# Minibinder mutations against DNA phosphorothioation-associated protein 4

The target was DNA phosphorothioation-associated protein 4 from Pseudomonadota.

Target sequence: MINIDDNEWRNIPIRRERKFESLVEKFCTDKYNSRIFRFNKDLMLFAAMVGFSEGKSKPVSANGIQIVLGTYASDQKDGYIYLLALLDKKDITSLKNENLSEAVKSFEGYCNAGLEIIQNWIDENPGDPEGVDTIMNKVFERIQLNEIDNQKSGDYSGLDPEF

Starting binder: MADAIQNAFLGYPIKELAEWKDDSSDPEDKALLKELKRLARNFDPSDAGDFFEFIKKFREAIQAFRR

This is the structural model for those sequences.
Amino acid sequence: MINIDDNEWRNIPIRRERKFESLVEKFCTDKYNSRIFRFNKDLMLFAAMVGFSEGKSKPVSANGIQIVLGTYASDQKDGYIYLLALLDKKDITSLKNENLSEAVKSFEGYCNAGLEIIQNWIDENPGDPEGVDTIMNKVFERIQLNEIDNQKSGDYSGLDPEF
Amino acid sequence: MADAIQNAFLGYPIKELAEWKDDSSDPEDKALLKELKRLARNFDPSDAGDFFEFIKKFREAIQAFRR
């Protein structure tokens, strides 16, 4: 017997374009000595955050590679999907089960735009064929930008003559 | 290692949630959004463990709402 109603949302597909399989092979497997992420879903979570931070979203074709939402939920990382969907839709009801199939498209969009951005990072740095240093440099840049934003908020007093 | 890389970009969406100006009129929606924003405001980006705890609590609140 099947308990379909309580778990149907777990079968909602989360898709990425097939053309990014080379990034999965590079960063999510041991094939190229460049593994960063344990699983494909971890790369997709990172890519979605990159796309969101750049304000970029790109729709996914119907024949994209699928990882079901239940896979993200198994280690409680589906929360990242809900966070981005909520911020994109600006409507809490978008996360109700009946609307969730549409809500995950927000995450897919950011993920696929982010994968393209990551691919461009790699392509723009051919001196790093493994890509690990390229990724880490972008992470450090983001951390540094976050610190600059905090400094501007915390250091500024409206008038700062010491500088 | 992988979590630290993901976390570098997570602070921005959490900050955006904390700053979200809610104009919902539904009391249940307002109560949930108030709780989610409280989680985001209490989030400490200098604590690596706090990212996962935020996501965990955030998802739990939403799952309760979805029913």

All structures and binding effects here were computed and would need experiments to confirm them.

## A8I, F9L, L10F and P13T

In the binder's first helix, A8 contacted target I143 and N146, F9 lay against F46, M49, V50, V139 and R142, L10 met M49 and Y80, and P13 met F52, L83 and L84.

Predicted affinity was much lower than for the starting binder, which remained the lead. Binder L9 no longer reached target V50 or V139, and I8 lost a backbone hydrogen bond to N146. F10 added target L84, while T13 traded F52 and L84 for L87. Poorer filling of the hydrophobic site around position 9 may have contributed.

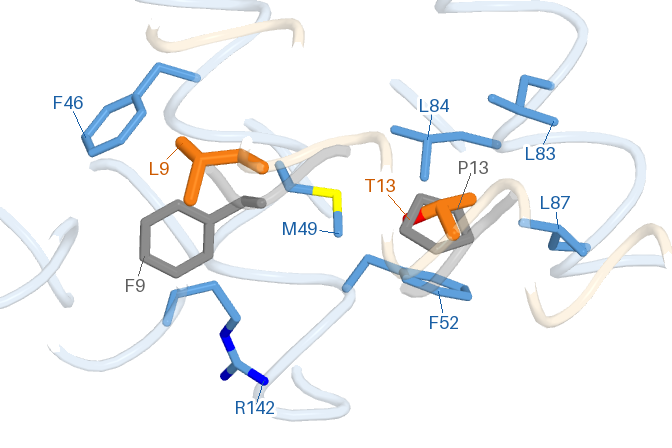
F9L and P13T near target F46, M49, F52 and L83, with old side chains gray, new ones orange and target residues blue. In every panel, a dashed line is a polar contact in that particular model; the text counts only contacts that most of the models share.

## F9Q and F52L

Binder F9 occupied the site around target F46, M49 and V50, whereas binder F52, in helix 3, only grazed D75 and Q76.

This mutant had lower predicted affinity and was dropped. Binder Q9 kept only target F46 and M49, and L52 made no lasting contact. A polar amide probably suited this nonpolar site less well than a ring.

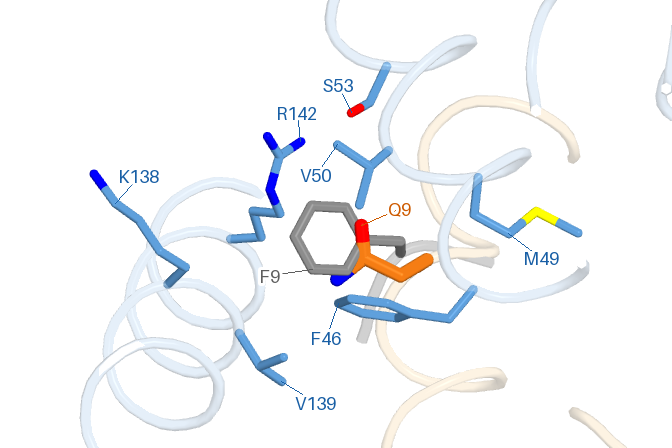
F9Q among target F46, M49, V50, V139 and R142.

## A2M, F52R, F54V and F65D

Binder A2 touched target F37. In helix 3, F52 brushed target D75 and Q76, F54 brushed L83, and F65 rested against I92 and K96.

Predicted affinity fell, leaving the lead unchanged. Binder M2 added target I36 and R38, and R52 reached K77 and Y80, but V54 left the interface and D65 made only a backbone hydrogen bond to K96. Losing aromatic packing may have outweighed the gains.

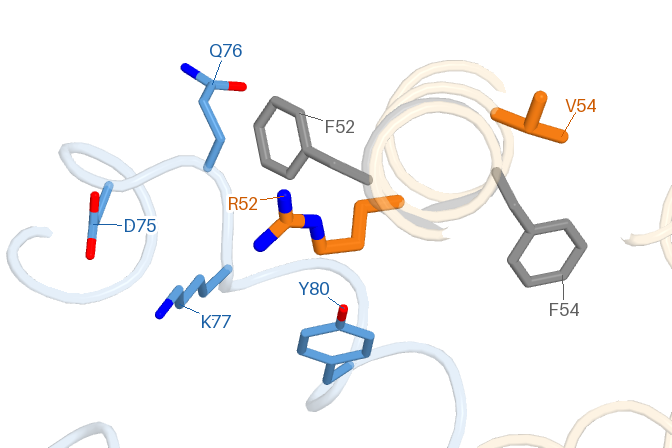
F52R and F54V near target Q76, K77 and Y80, with the old binder superimposed on the new pose.

## Y12E and F65W

Binder Y12, in helix 1, lay against target F52 and S53, and F65 against I92 and K96.

Predicted affinity was higher, and this mutant became the current lead. Binder E12 formed a hydrogen bond to target S53 and a salt bridge with R142, while W65 extended its coverage to T93 and L95. Charge pairing, the larger ring or both could explain the gain.

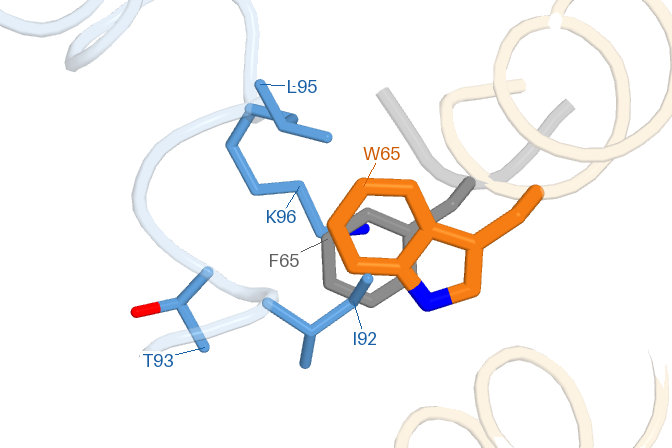
F65W against target I92, T93, L95 and K96.

## L17V and D22Q

Binder L17, in helix 1, lightly touched target L83, L86 and L87. The loop residue D22 had no persistent partner.

The pair gave higher predicted affinity and was carried forward. Binder Q22 hydrogen-bonded to target D91 and the backbone of I92, while V17 stayed peripheral and E12 lost its salt bridge. A longer, neutral hydrogen-bond donor plausibly suited the acidic D91 better than another carboxylate.

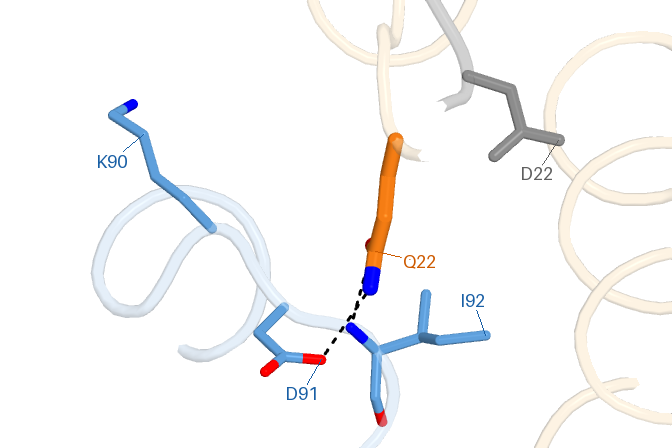
D22Q beside target K90, D91 and I92.

## I55M and R59Y

In helix 3, binder I55 covered target G79 and Y80. R59 lay along target Q76, D78 and Y82 and formed a salt bridge with D78.

Predicted affinity was lower than for the current lead, which was kept. Binder M55 added target L83, and Y59 added G79 but replaced the salt bridge with a hydrogen bond. The missing charge pair was a likely cost.

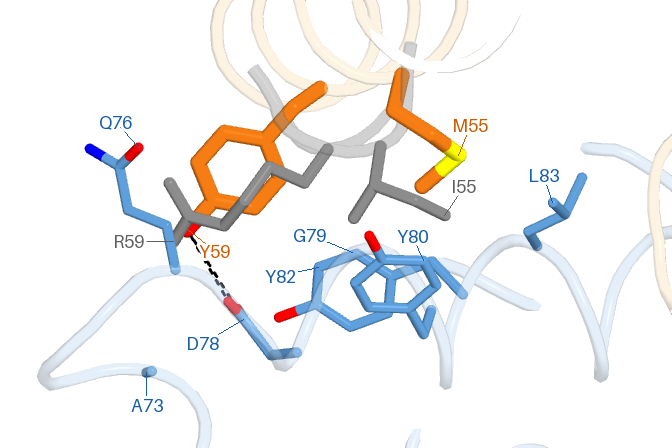
R59Y and I55M near target D78, G79, Y80, Y82 and L83.

## Q6I, W20F, L33V and I62V

Binder Q6 contacted target F46 and Y80, and the loop residue W20 contacted L86, L87 and K90. L33, in helix 2, touched target I92, and I62 touched Y82 and L95.

Predicted affinity was essentially unchanged, so the mutant was not adopted. Binder I6 added target L45, F20 exchanged L87 for I92, and both valines kept their predecessors' partners. Nonpolar coverage appeared largely conserved.

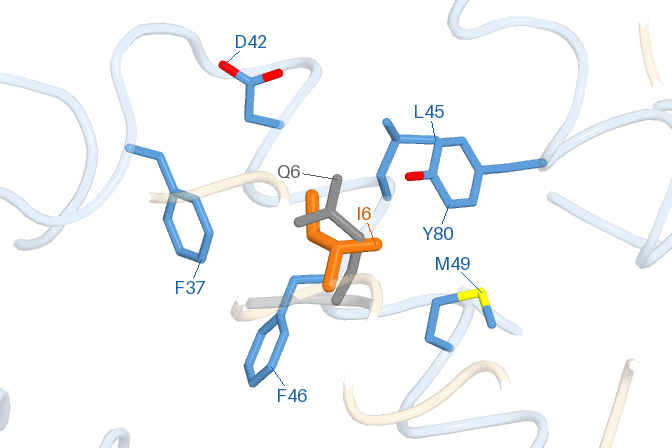
Q6I near target L45, F46 and Y80.

## N7F, Q22W, K56N and W65D

Binder N7 hydrogen-bonded to target Y80, and Q22 to D91 and I92. K56 touched target Q76, while W65 covered I92, T93, L95 and K96.

Predicted affinity dropped sharply, and the current lead stood. The binder shifted on the target. Its F7 and W22 touched target Y80 and I92 without the earlier hydrogen bonds, N56 made only glancing contacts, and D65 retained just a backbone bond to K96. Aspartate at 65 had now twice accompanied a loss, suggesting a preference for an aromatic there.

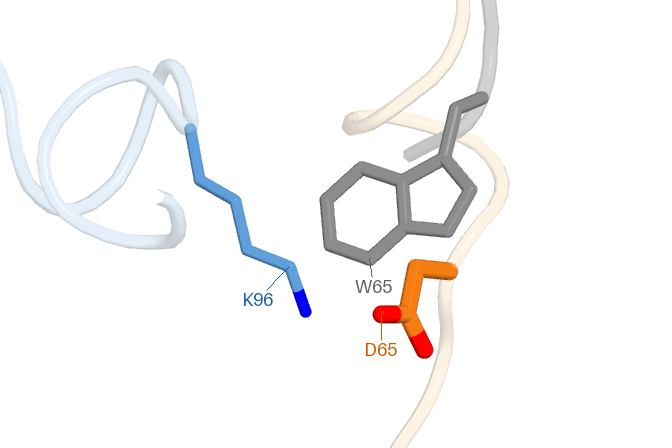
W65D beside target K96, with the old binder superimposed on the new pose.

## A18L, E19A, K56L and F58I

Binder A18 and E19 had no stable target contacts. K56 touched target Q76, and F58 sat against Y82, L83 and L86.

The mutant was discarded, with much lower predicted affinity. Binder L18 and A19 stayed off the interface and L56 kept target Q76, but I58 lost all of the ring's contacts. Isoleucine was probably too short to reach that hydrophobic surface.

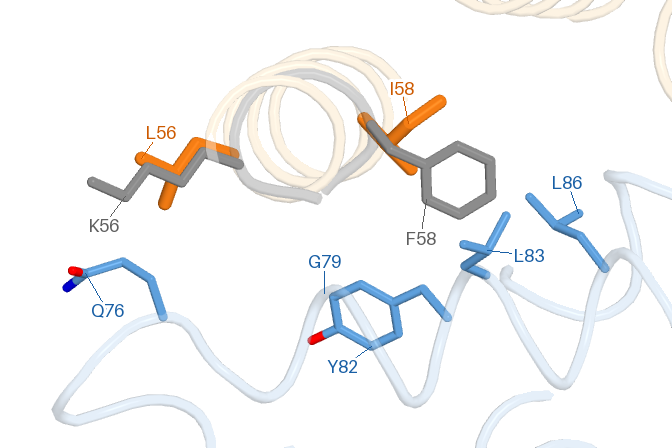
F58I and K56L near target Q76, Y82, L83 and L86.

## A2I, A8T, L10F and F58W

Binder A2 grazed target I36, A8 met R142 and N146, L10 met M49 and Y80, and F58 met Y82, L83 and L86.

Predicted affinity fell far below that of the current lead, which was retained. Binder I2 made no lasting contact, T8 lost the backbone bond to target N146, and W58 lost Y82. F10 gave up target Y80 for F52, L83, L84 and L87. The larger rings may have displaced neighboring contacts, and β-branched residues at 8 had now twice lost the N146 bond.

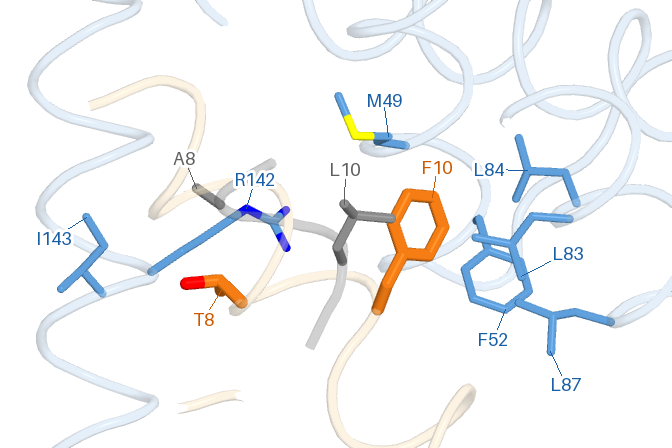
L10F and A8T near target M49, F52, L83, L84 and R142.

## I5T, L10W, L33Y and E60H

Binder I5 sat among target F37, F46, M136 and V139, and L10 against M49 and Y80. L33 touched target I92, and E60 skimmed Q76.

Lower predicted affinity left the current lead in place. Binder T5 lost target F37 and M136, W10 added L83 and L84, Y33 kept I92, and H60 had no regular partner. A small polar residue at 5 probably underfilled its site, and extra aromatic contact at 10 again brought no net gain.

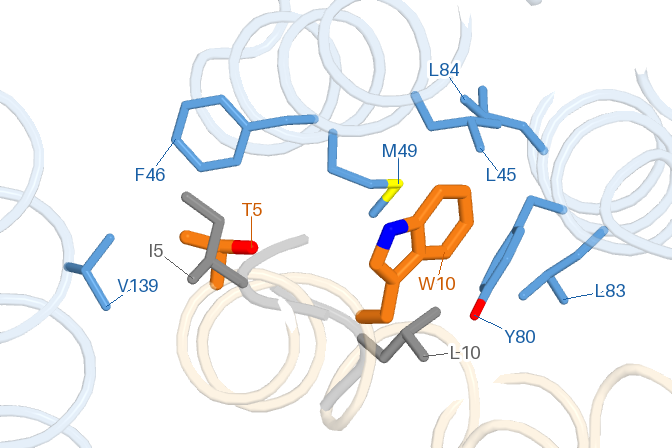
I5T and L10W near target F46, M49, Y80, L84 and V139.

## I5L, K15R, W20F and L33V

Binder I5 contacted target F37, F46, M136 and V139, and K15 brushed D149. W20 lay against target L86, L87 and K90, and L33 against I92.

Predicted affinity rose, making this mutant the current lead. Binder L5 and V33 kept the same partners, R15 brushed target N150, and F20 exchanged L87 for I92. W20F and L33V had appeared in a neutral mutant, which hinted at a role for I5L or K15R, but the contacts did not explain the gain.

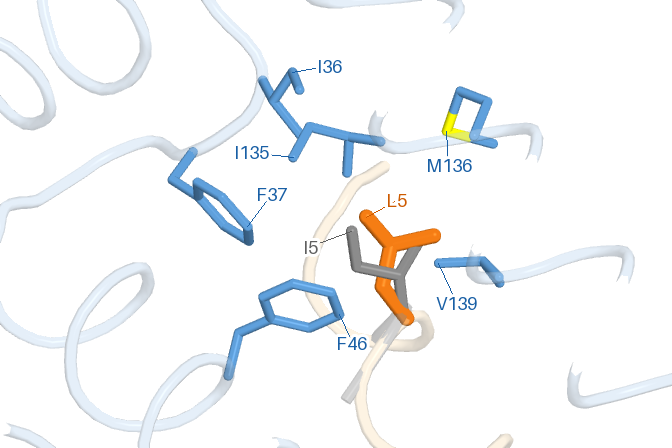
I5L among target F37, F46, M136 and V139.

## L5I, I55V, F58L and Q63R

Binder L5 met target F37, F46, M136 and V139. In helix 3, I55 covered target G79 and Y80, F58 covered Y82, L83 and L86, and Q63 hydrogen-bonded to D78.

Predicted affinity was lower, and the mutations were not kept. Binder I5 lost target F37 and M136, V55 kept its partners, and L58 retained only L83. R63 formed a salt bridge with target D78 but approached the like-charged R10. Every replacement of binder F58 had lost target Y82, suggesting that phenylalanine fitted best.

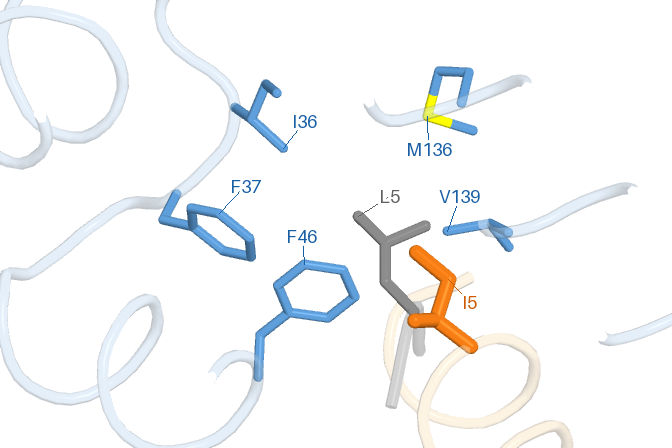
L5I near target F37, F46, M136 and V139.

## A8P and I55M

Binder A8 touched target R142 and made a backbone hydrogen bond to N146, while I55 covered G79 and Y80.

Predicted affinity stayed about level, and the current lead was retained. Binder P8 kept the N146 bond and added target I143, and M55 added L83. Both sites appeared tolerant of these substitutions.

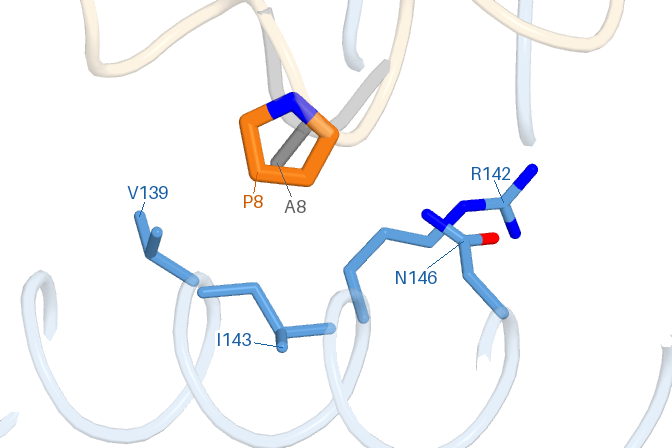
A8P near target R142, I143 and N146.

## I55M and R59Y in the current lead

The pair was applied to the updated binder, where I55 still covered target G79 and Y80 and R59 paired with D78.

Again, predicted affinity was lower and the lead held. Binder M55 reached target L83, and Y59 offered D78 a hydrogen bond in place of the salt bridge. Since I55M had been tolerated alongside A8P, losing the arginine was the likelier cause.

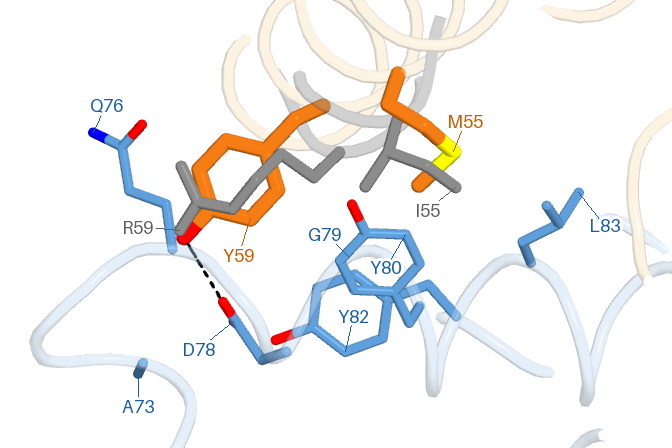
R59Y and I55M beside target Q76, D78, Y82 and L83.

## A8H and K56H

Binder A8 contacted target R142 and N146, and K56 only skirted Q76.

No clear change in predicted affinity followed, so the current lead remained. Binder H8 traded target R142 for V139 and I143 while keeping the N146 bond, and H56 stayed marginal. Side-chain size alone did not seem limiting at position 8.

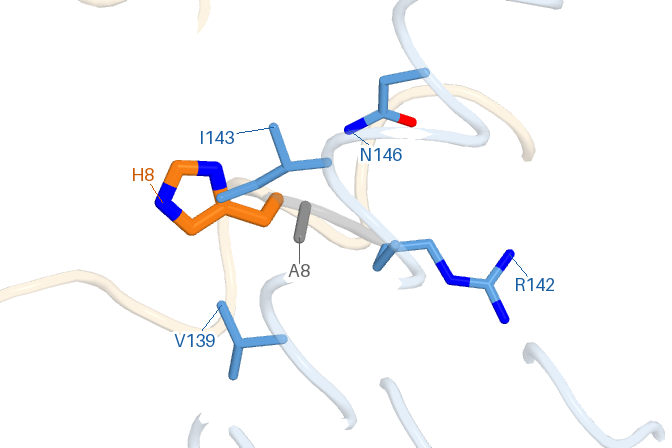
A8H near target V139, R142, I143 and N146.

## Q6L, F9S, E12I and L32Y

Binder Q6 touched target M49 and hydrogen-bonded to Y80, and F9 contacted F46, M49, V50, S53 and R142. E12 had no consistent partner, and L32 met target I92.

Predicted affinity was far lower, and the mutant was set aside. Binder S9 retained only target M49, L6 touched L45 and Y80 without the hydrogen bond, and I12 and Y32 made only faint contacts. Emptying the site at 9 was probably the main cost, consistent with the leucine and glutamine variants.

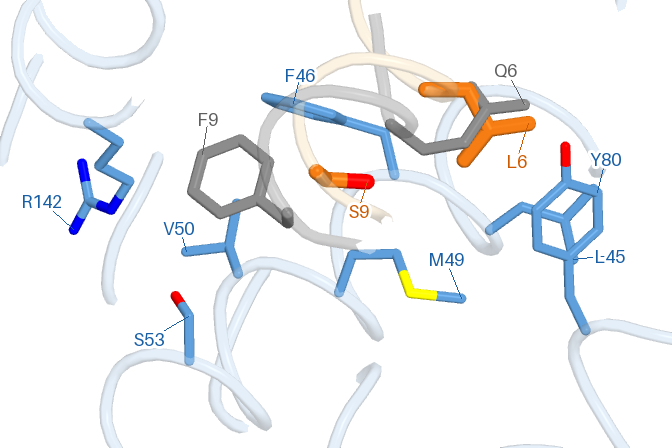
Q6L and F9S near target L45, F46, M49, V50 and Y80.

## L5I, A8P, E12D and R66Y

Binder L5 contacted target F37, F46, M136 and V139, A8 met R142 and N146, and E12 lacked a stable partner. R66 touched target K96 and hydrogen-bonded to Y82 and N97.

Predicted affinity was comparable to that of the current lead, which was kept. Binder I5 lost target M136, P8 added I143, and D12 formed a salt bridge with R142. Y66 traded its hydrogen bonds for contact with target I92 and L95. Gains and losses may have cancelled.

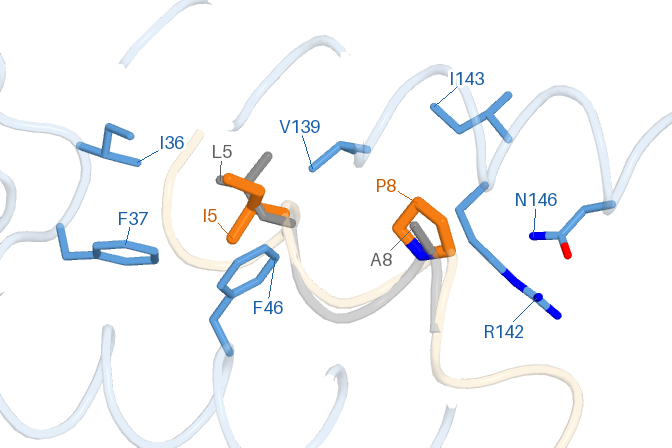
L5I and A8P near target F37, F46, R142, I143 and N146.

## Final design and target preferences

The best design carried I5L, Y12E, K15R, L17V, W20F, D22Q, L33V and F65W. Its predicted affinity was much higher than that of the starting binder, and its interface was modelled with confidence.

Final binder: MADALQNAFLGEPIREVAEFKQDSSDPEDKALVKELKRLARNFDPSDAGDFFEFIKKFREAIQAWRR

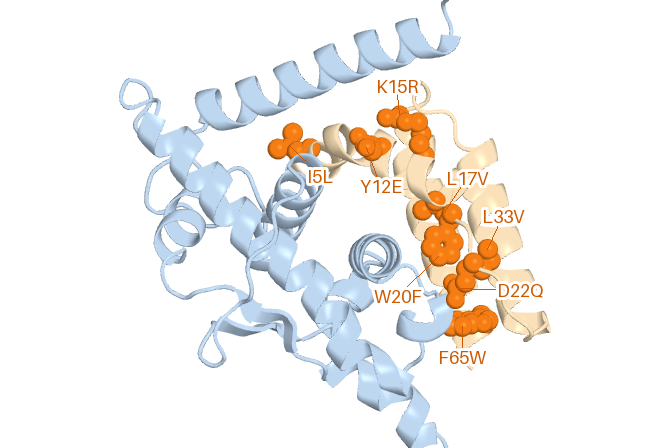
The final complex, with the target pale blue, the binder pale orange and side chains that differ from the start as orange spheres.

Most mutations were tested in groups, so individual preferences remained inferences. In helix 1, the predictions favored phenylalanine at binder position 9 against target F46, M49 and V50, a branched hydrophobic residue at 5 near F37, F46 and V139, and leucine at 10 against M49 and Y80. In helix 3, they favored phenylalanine at 58 on target Y82, L83 and L86, and tryptophan at 65 across I92 to K96. The favored polar contacts joined binder R59 to target D78, binder Q22 to target D91 and I92, and the binder backbone at 8 to target N146.

The predictions argued against smaller or polar residues at binder position 9, replacing F58, aromatics at 10, β-branched residues at 8, aspartate at 65, and trading the charge at 59 for a tyrosine ring.